Interviewer: The target is gamma-glutamylcyclotransferase: MKPQDIISGKSSLWIFGYGSLVWKPDFKYKRSEVGHIKGYKRRFWHGDNFHRGSDELPGRVVTLIEDDDAATWGVAFEVSGSQVEESLKYLNVRETVCGGYVTKMVDFFPDGENEPPVSALVYIATSDNTLYLGPASPEEIGAQIAMCRGKTGHNLEYLVRLAEFMRNSCPHVEDRHLFSIEAAALTVVSYLLAAQ

The starting nanobody, numbered sequentially along its chain, is: QVQLQESGGGLVQAGGSLRLSCTTSGFLSSGYLLSWFRQAPGEEREFVGRILRYGSDTRYADSVKGRFTISRDNAKNTFYLQMNSLKTEDTAVYYCAAVDLSTMKAYWGQGTQVTVSS

Co-folded model of the target and the binder:
């Protein structure tokens, strides 16, 4: 499904963020809701050679992997009117590599009391993306994150901001993958400081 | 500019307790990793423990687990090291440190002496 097909049928759209969008959406929106999608797990298996790393030392950022038993918590953003086209233009720039991202419509379940589910657009980096790094242990991913910096900043900021979102907005949710990586990365930082 | 100052060091008998404080100022908007380190004479600096400024996640060196506890009071811009069941090998200069997680810049206190006598 291409994003422009959605515009022709609707005057508003929900967009689901599960990585940097949870704290840095960088587009205008009407409102936002914390909640989850089902059937996907969040994994630091995608590389970043610009924002959070370099060509020589790519950083680690998240993508979604299909898993019928999993859920991913994040933020959905409602965009309407001119915001629909503007947000899609911004997000589509991120797909500069042909075949690197897919878009899907998924059910989003708000965390709020008595809020019905809504259909939300999600962007997913696929394993055939040239920046896909694939699975690695929390220790390997954490060490990589502790060492990488890109144009937007250090890869550790990305990790910690996402972990802070989960602790503050989703305190009832366990994300073992995320928090194991955070613990590993912060341990590397602590021992590097000791060697100073 | 970020500044850290330790206090609460001193002389204590083995088996006793002591609480160190690290008063902080000048933190910018980003998250910080708050840590305690120690260095005995002739030894390399040793990691003791850490806590995130706006979190509850803590981690300790094996040599102090179960005896030392880190906590924070953000209203007072202070974080603490509670040291219980002290041993003579805990004798060291104790340093607090903060790392700005967006820049990886580290800031250090000047150190406070802890001496554990038998």
């Amino acid at each position: 499904m291409k994003p422009q097909d959605i515009i022709s049928g609707k005057s508003s759209l929900w967009i689901f963020g599960y990585g940097s969008l949870v704290w840095k959406p960088d587009f205008k929106y009407k409102r936002s809701e914390v909640g989850h999608i089902k059937g996907y797990k969040r994994r630091f298996w995608h590389g970043d050679n610009f924002h959070r790393g370099s060509d020589e030392l790519p950083g680690r950022v998240v993508t979604l992997i299909e898993d019928d038993d999993a859920a991913t918590w994040g933020v959905a953003f409602e965009v309407s009117g001119s915001q629909v086209e503007e947000s899609l233009k911004y997000l589509n720039v991120r797909e500069t590599v042909c075949g690197g991202y897919v878009t899907k419509m998924v059910d989003f379940f708000p965390d709020g009391e008595n809020e019905p589910p809504v259909s939300a657009l999600v962007y997913i980096a696929t394993s055939d993306n040239t920046l896909y790094l694939g699975p690695a242990s929390p220790e390997e991913i954490g060490a990589q994150i502790a060492m990488c910096r890109g144009k937007t900043g250090h890869n550790l900021e990305y990790l910690v901001r996402l972990a802070e979102f989960m602790r503050n907005s989703c305190p009832h949710v366990e994300d073992r993958h995320l928090f194991s990586i955070e613990a590993a990365a912060l341990t590397v930082v602590s021992y590097l400081l000791a060697a100073q | 500019q970020v500044q850290l100052q330790e206090s609460g060091g001193g002389l204590v008998q083995a088996g006793g307790s002591l609480r160190l404080s690290c008063t902080t100022s000048g933190f910018l908007s980003s998250g910080y990793l708050l840590s305690w380190f120690r260095q005995a004479p002739g030894e390399e600096r040793e990691f003791v423990g850490r806590i995130l400024r706006y979190g509850s996640d803590t981690r300790y060196a094996d040599s102090v687990k179960g005896r030392f506890t880190i906590s924070r009071d953000n209203a007072k811009n202070t974080f603490y090291l509670q040291m219980n069941s002290l041993k003579t090998e805990d004798t060291a200069v104790y340093y607090c440190a903060a790392v700005d997680l967006s820049t990886m810049k580290a800031y250090w206190g000047q150190g406070t002496q802890v001496t554990v006598s038998s």

Designer: Every structure and outcome here is a computed prediction, not a laboratory measurement.

Interviewer: The first design is p.Arg59Lys, in the binder's CDR2, where arginine hydrogen-bonds to target Thr187. What happens?

Designer: Predicted affinity is about the same, so the baseline stays. Lysine only grazes Thr187, suggesting that the hydrogen bond contributes little.

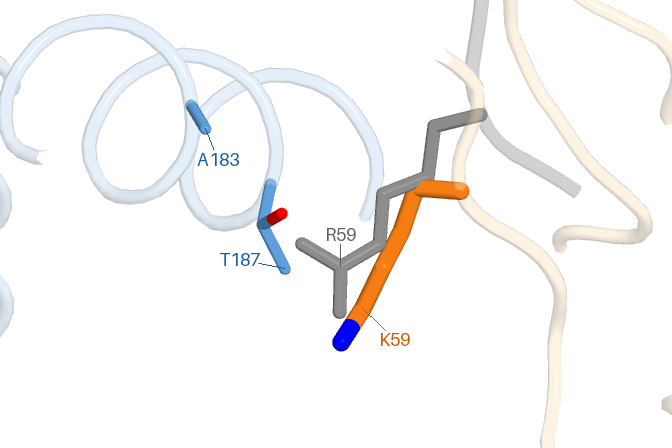
Binder p.Arg59Lys beside target Ala183 and Thr187, with the old side chain gray, the new one orange and target residues blue. Throughout, dashed lines are the polar contacts of just the one model drawn; the discussion ignores those that don't recur across predictions.

Interviewer: What about p.Leu52Lys? This CDR2 leucine rests against target Leu186.

Designer: Predicted affinity falls. No reliable binding pose emerges, perhaps because a charge suits this hydrophobic surface poorly.

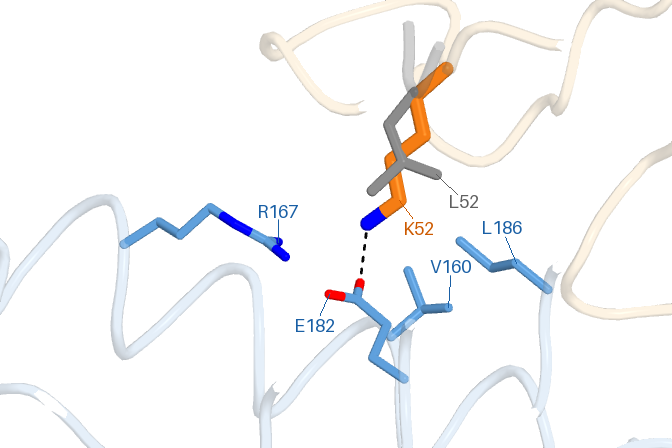
Binder p.Leu52Lys near target Val160 and Leu186.

Interviewer: And p.Leu33Trp with p.Leu52Arg? Both leucines contact target Leu186, and Leu33, in CDR1, also meets target Val189.

Designer: The pair ranks worse, and its placement is uncertain. Either tryptophan's bulk or another positive charge at position 52 could be responsible.

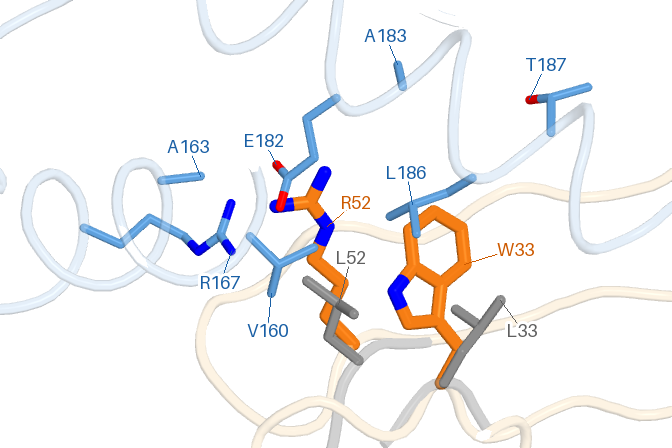
Binder p.Leu33Trp and p.Leu52Arg laid onto the baseline pose, near target Val160 and Leu186.

Interviewer: Next, p.Leu33Ala comes with p.Leu101Ser. Leu33 touches target Leu186 and Val189, while CDR3's Leu101 touches target Leu156 and Val160.

Designer: Predicted affinity is lower, with no dependable pose. Shrinking both leucines probably removes hydrophobic packing, though their shares cannot be separated.

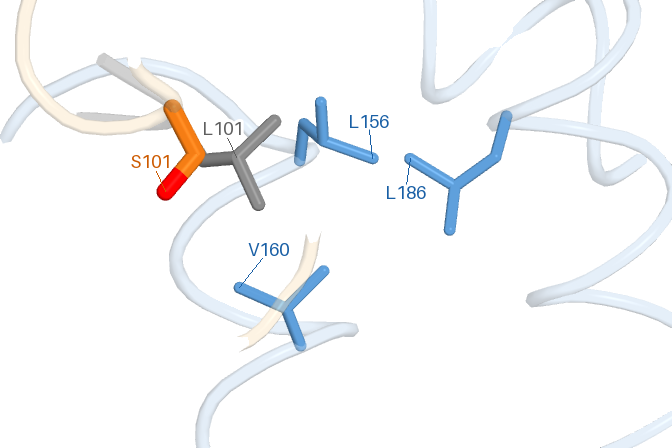
Binder p.Leu101Ser with target Leu156, Val160 and Leu186.

Interviewer: How does p.Val99Tyr fare, where the CDR3 valine lies against target Leu193?

Designer: It is predicted to impair binding. Its contacts are unresolved, but the ring may be too large here, since binder Phe37 and Trp108 also meet Leu193.

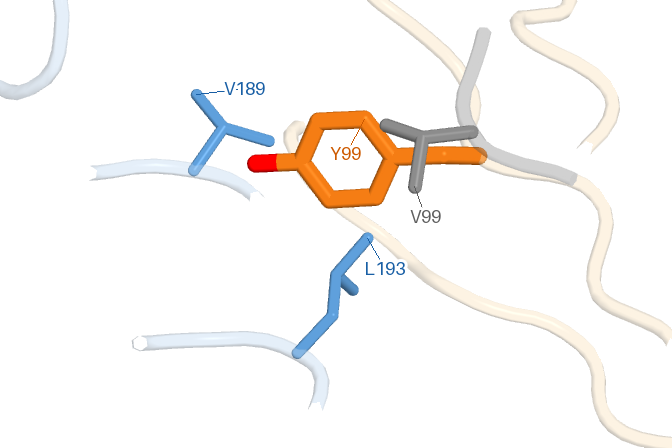
Binder p.Val99Tyr beside target Val189 and Leu193.

Interviewer: Also in CDR3, p.Met104Trp replaces a methionine touching target His154 and Val189.

Designer: Predicted affinity decreases. The binder cannot be placed reliably; a rigid indole may not fit where flexible methionine does.

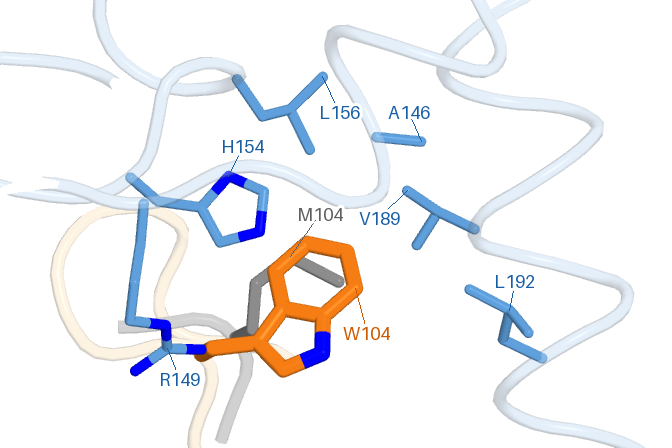
Binder p.Met104Trp near target His154, Leu156 and Val189.

Interviewer: What about p.Met104Leu at that same spot, with p.Ser102Thr, whose CDR3 serine contacts target Glu157?

Designer: The ranking hardly moves, and the baseline stays. Thr102 keeps the Glu157 contact, while Leu104 retains target His154 but loses Val189. These conservative substitutions appear tolerated.

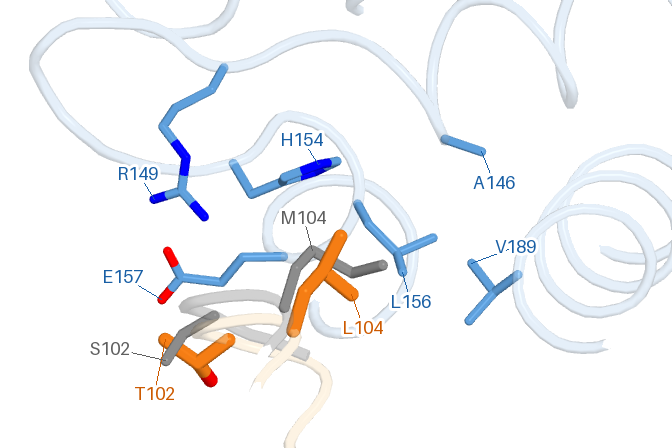
Binder p.Ser102Thr and p.Met104Leu with target His154, Glu157 and Val189.

Interviewer: In CDR3, p.Thr103Glu changes a residue whose backbone hydrogen-bonds to target Arg149. The result?

Designer: It ranks worse. Glutamate beside arginine looks complementary, and without a trustworthy pose the result is unexplained.

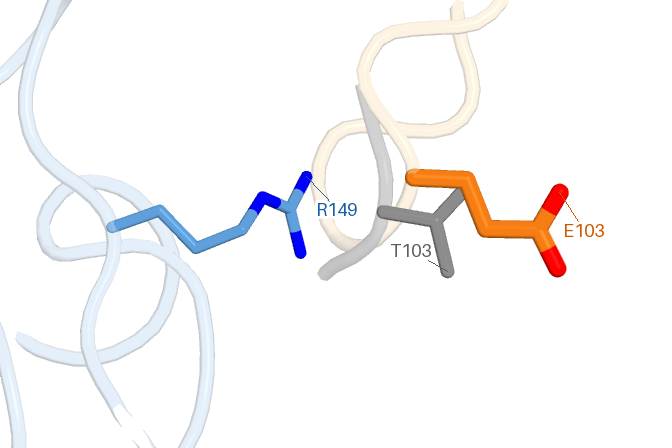
Binder p.Thr103Glu beside target Arg149.

Interviewer: What does p.Gly31Leu do? This CDR1 glycine has no consistent target contact.

Designer: Predicted affinity rises sharply, and this becomes the baseline. Leu31 nestles against target Glu157, Val160 and Arg161, and binder Met104 gains target Leu156. Leucine probably covers unused helix surface, including the nonpolar stems of the charged side chains.

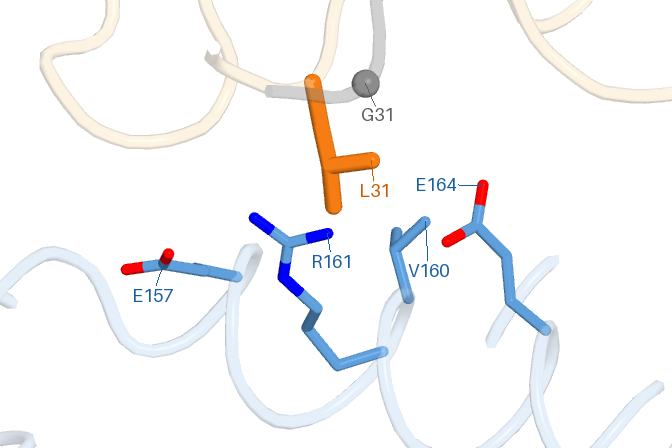
Binder p.Gly31Leu with target Glu157, Val160 and Arg161.

Interviewer: Next come p.Ser102Asp and p.Met104Val. Ser102 now touches target Glu157 and shares a backbone hydrogen bond with His154; Met104 contacts target His154, Leu156 and Val189.

Designer: Predicted affinity is far lower. Asp102 forms a salt bridge with target Arg161 but sits near negative Glu157, and Val104 keeps only His154. Among other shifts, binder Leu31 loses target Val160 and Arg161. Repulsion and lost packing may both contribute.

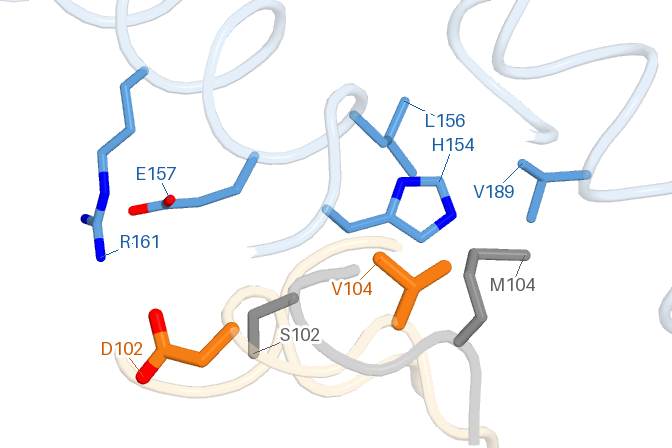
Binder p.Ser102Asp and p.Met104Val near target His154, Glu157 and Arg161.

Interviewer: And p.Thr103Glu on this baseline, where threonine only brushes target Arg149?

Designer: It ranks far worse. Glu103 makes a backbone hydrogen bond and a salt bridge to Arg149, but binder Ser102 loses its bond to target His154, and binder Leu52 loses target Val160. Glutamate may disturb the loop's seating, which could also explain its earlier result.

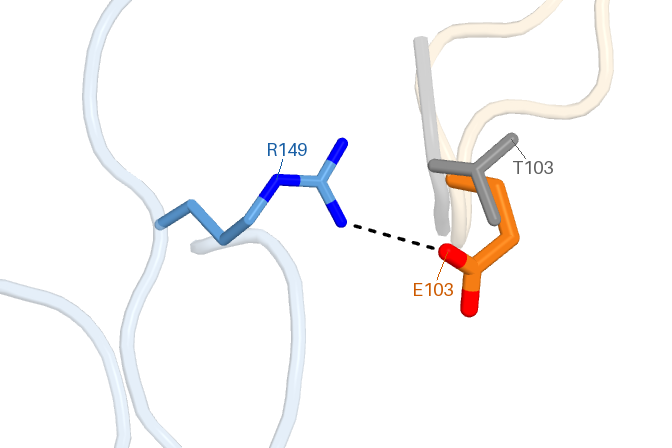
Binder p.Thr103Glu and target Arg149.

Interviewer: In CDR2, p.Arg50Ile replaces an arginine lying against target Leu186.

Designer: Predicted affinity falls steeply. Isoleucine scarcely reaches target Leu186 and Ser190, and binder Ser102 loses its His154 bond and Glu157 contact on the target. A short, branched side chain may fill this space poorly.

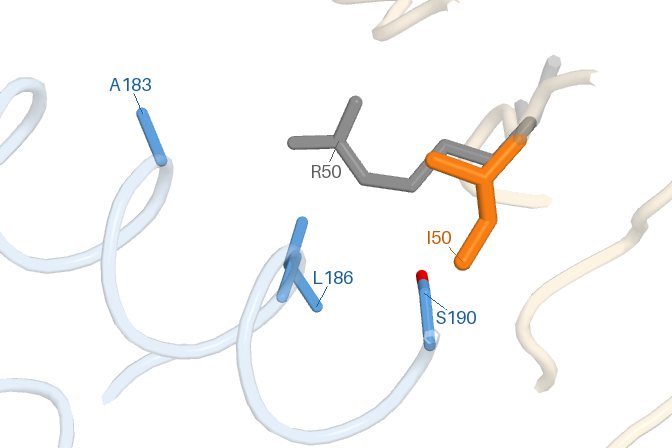
Binder p.Arg50Ile near target Leu186 and Ser190.

Interviewer: What about p.Arg50His with p.Val99Glu? The old residues contact target Leu186 and Leu193, respectively.

Designer: Predicted affinity increases, and both enter the baseline. His50 keeps Leu186 and hydrogen-bonds to target Ser190, while Glu99 still meets Leu193. Binder Ser30 gains a hydrogen bond to target Glu164, and binder Phe47 reaches target Tyr191. The added bonds may help, but neither substitution is isolated.

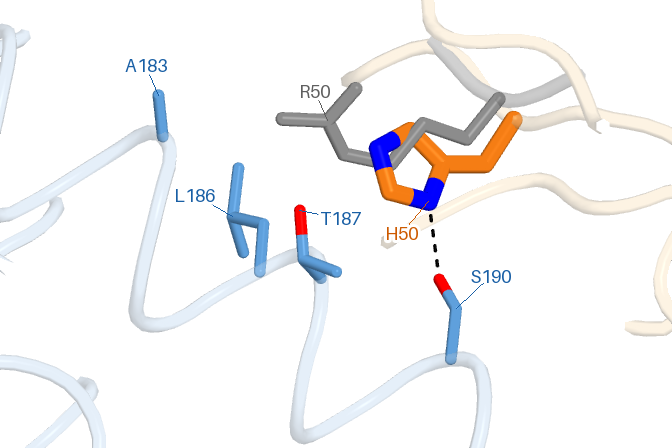
Binder p.Arg50His near target Leu186 and Ser190.

Interviewer: How about p.Asp57Glu? This CDR2 aspartate sits near target Glu182, another negative charge.

Designer: Predicted affinity is essentially unchanged, so Asp57 stays. Glu57 skims target Arg167, and binder Phe47 loses target Tyr191. The apparent repulsion may matter little.

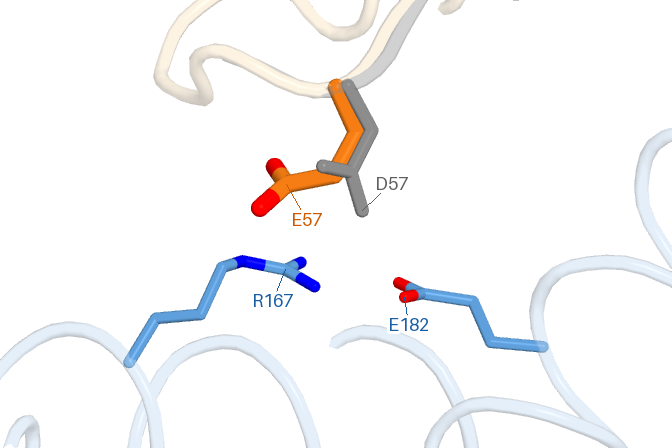
Binder p.Asp57Glu with target Arg167 and Glu182.

Interviewer: In CDR1, p.Ser30Gly accompanies p.Leu31Ile. Ser30 bonds to target Glu164, and Leu31 covers target Glu157, Val160 and Arg161.

Designer: Together they are predicted to impair binding severely. Neither new residue holds a target contact, and binder Leu52, Thr103 and Met104 also lose interactions, despite a new salt bridge from binder Asp57 to target Arg167. Glycine's flexibility or isoleucine's branching may dislodge the loop.

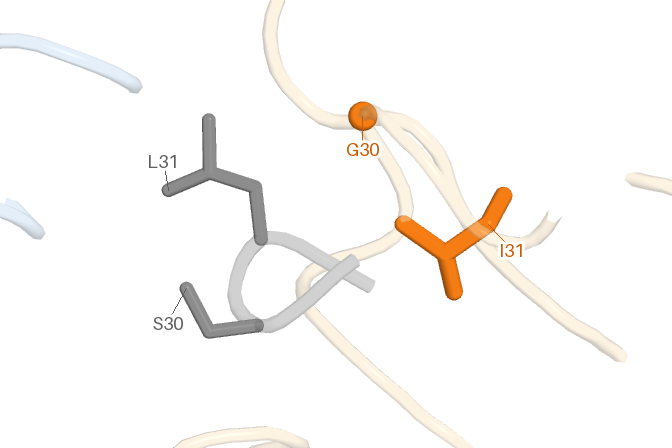
Binder p.Ser30Gly and p.Leu31Ile, with the old binder laid onto the new pose and no target residue close enough to draw.

Interviewer: And p.Leu52Met with p.Arg59Phe? Leu52 touches target Leu186; Arg59 contacts target Ala183 and hydrogen-bonds to Thr187.

Designer: The design ranks level with the baseline and is not carried forward. Met52 keeps Leu186, while Phe59 only grazes Thr187. That fits a hydrophobic preference at position 52 and tolerance at 59.

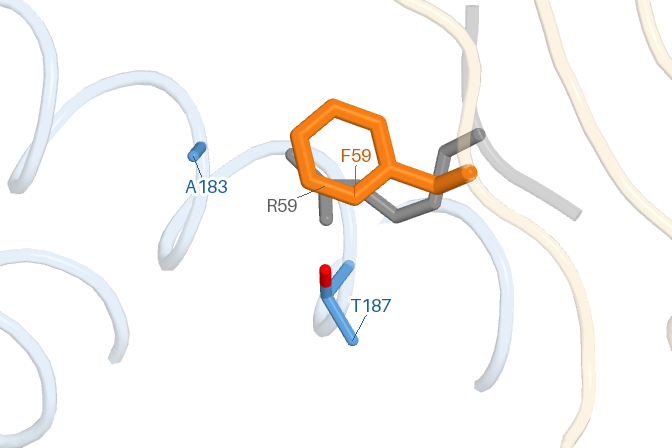
Binder p.Arg59Phe beside target Ala183 and Thr187.

Interviewer: What about p.Tyr54Ser with p.Met104Leu? CDR2's Tyr54 has no lasting target contact, and Met104 meets target His154, Leu156 and Val189.

Designer: Predicted affinity is higher, making this the baseline. Ser54 brushes target Glu164, and Leu104 keeps only His154. Binder Ser30 gains a hydrogen bond to target Arg161, and binder Leu52 regains target Val160. Removing the tyrosine may let neighbors settle closer, though neither substitution appears alone.

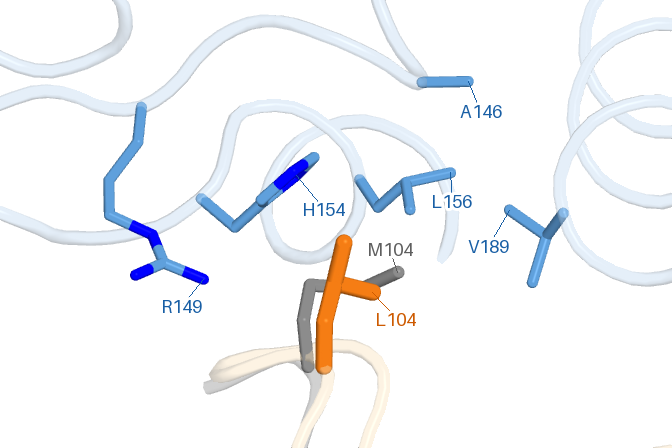
Binder p.Met104Leu near target His154, Leu156 and Val189.

Interviewer: How do p.Ser30Glu and p.Thr103Tyr fare? Ser30 hydrogen-bonds to target Arg161 and Glu164, and Thr103's backbone to target Arg149.

Designer: Predicted affinity decreases greatly. Tyr103 keeps the backbone bond, but the pose shifts, Glu30 makes no stable contact, and binder Leu31 loses its packing. Glutamate's length or charge may displace CDR1, although tyrosine's bulk could contribute.

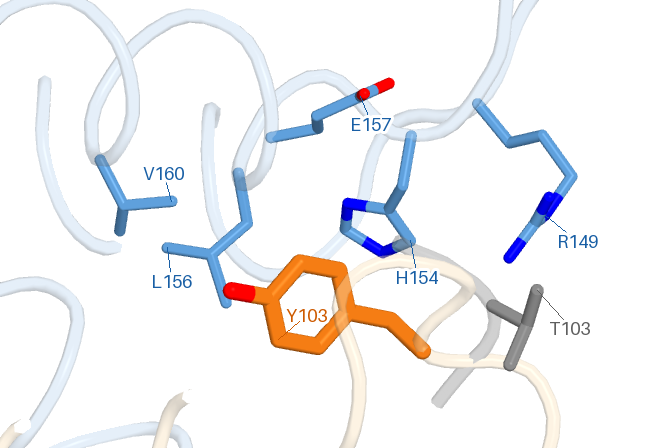
Binder p.Thr103Tyr near target Arg149, His154 and Glu157.

Interviewer: Which design is best overall?

Designer: The one carrying p.Gly31Leu, p.Arg50His, p.Tyr54Ser, p.Val99Glu and p.Met104Leu. It ranks far better than the start, with a confidently predicted interface.

Its sequence is: QVQLQESGGGLVQAGGSLRLSCTTSGFLSSLYLLSWFRQAPGEEREFVGHILRSGSDTRYADSVKGRFTISRDNAKNTFYLQMNSLKTEDTAVYYCAAEDLSTLKAYWGQGTQVTVSS

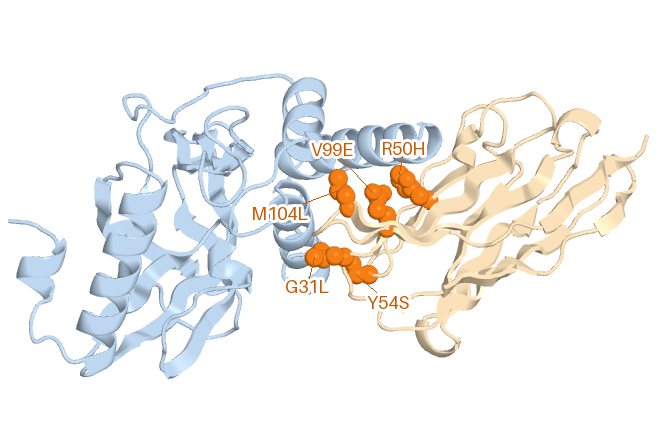
The whole final complex, with the target pale blue, the binder pale orange and side chains that differ from the start as orange spheres.

Interviewer: What does this target want from a binder?

Designer: The predictions favor hydrophobic coverage of its helices, edged with hydrogen bonds. The clearest gain is binder Leu31 against target Glu157, Val160 and Arg161. Binder leucines 33, 52 and 101 cover target Leu156, Val160 and Leu186, while framework Phe37 and Trp108, never varied, meet target Leu193.

Around that core, they favor small polar residues at binder positions 30, 102 and 103, and leucine or methionine at 104. Binder His50, bonding to target Ser190, is favored together with Glu99, and Ser54 together with Leu104. Positions 57 and 59 appear tolerant.

They disfavor positive charge at binder position 52, large aromatics at 99 or 104, and glutamate at 103. Paired substitutions also caution against acidic residues at 30 or 102 and against shrinking the core leucines. In these predictions, a new salt bridge does not make up for disturbed packing and lost hydrogen bonds.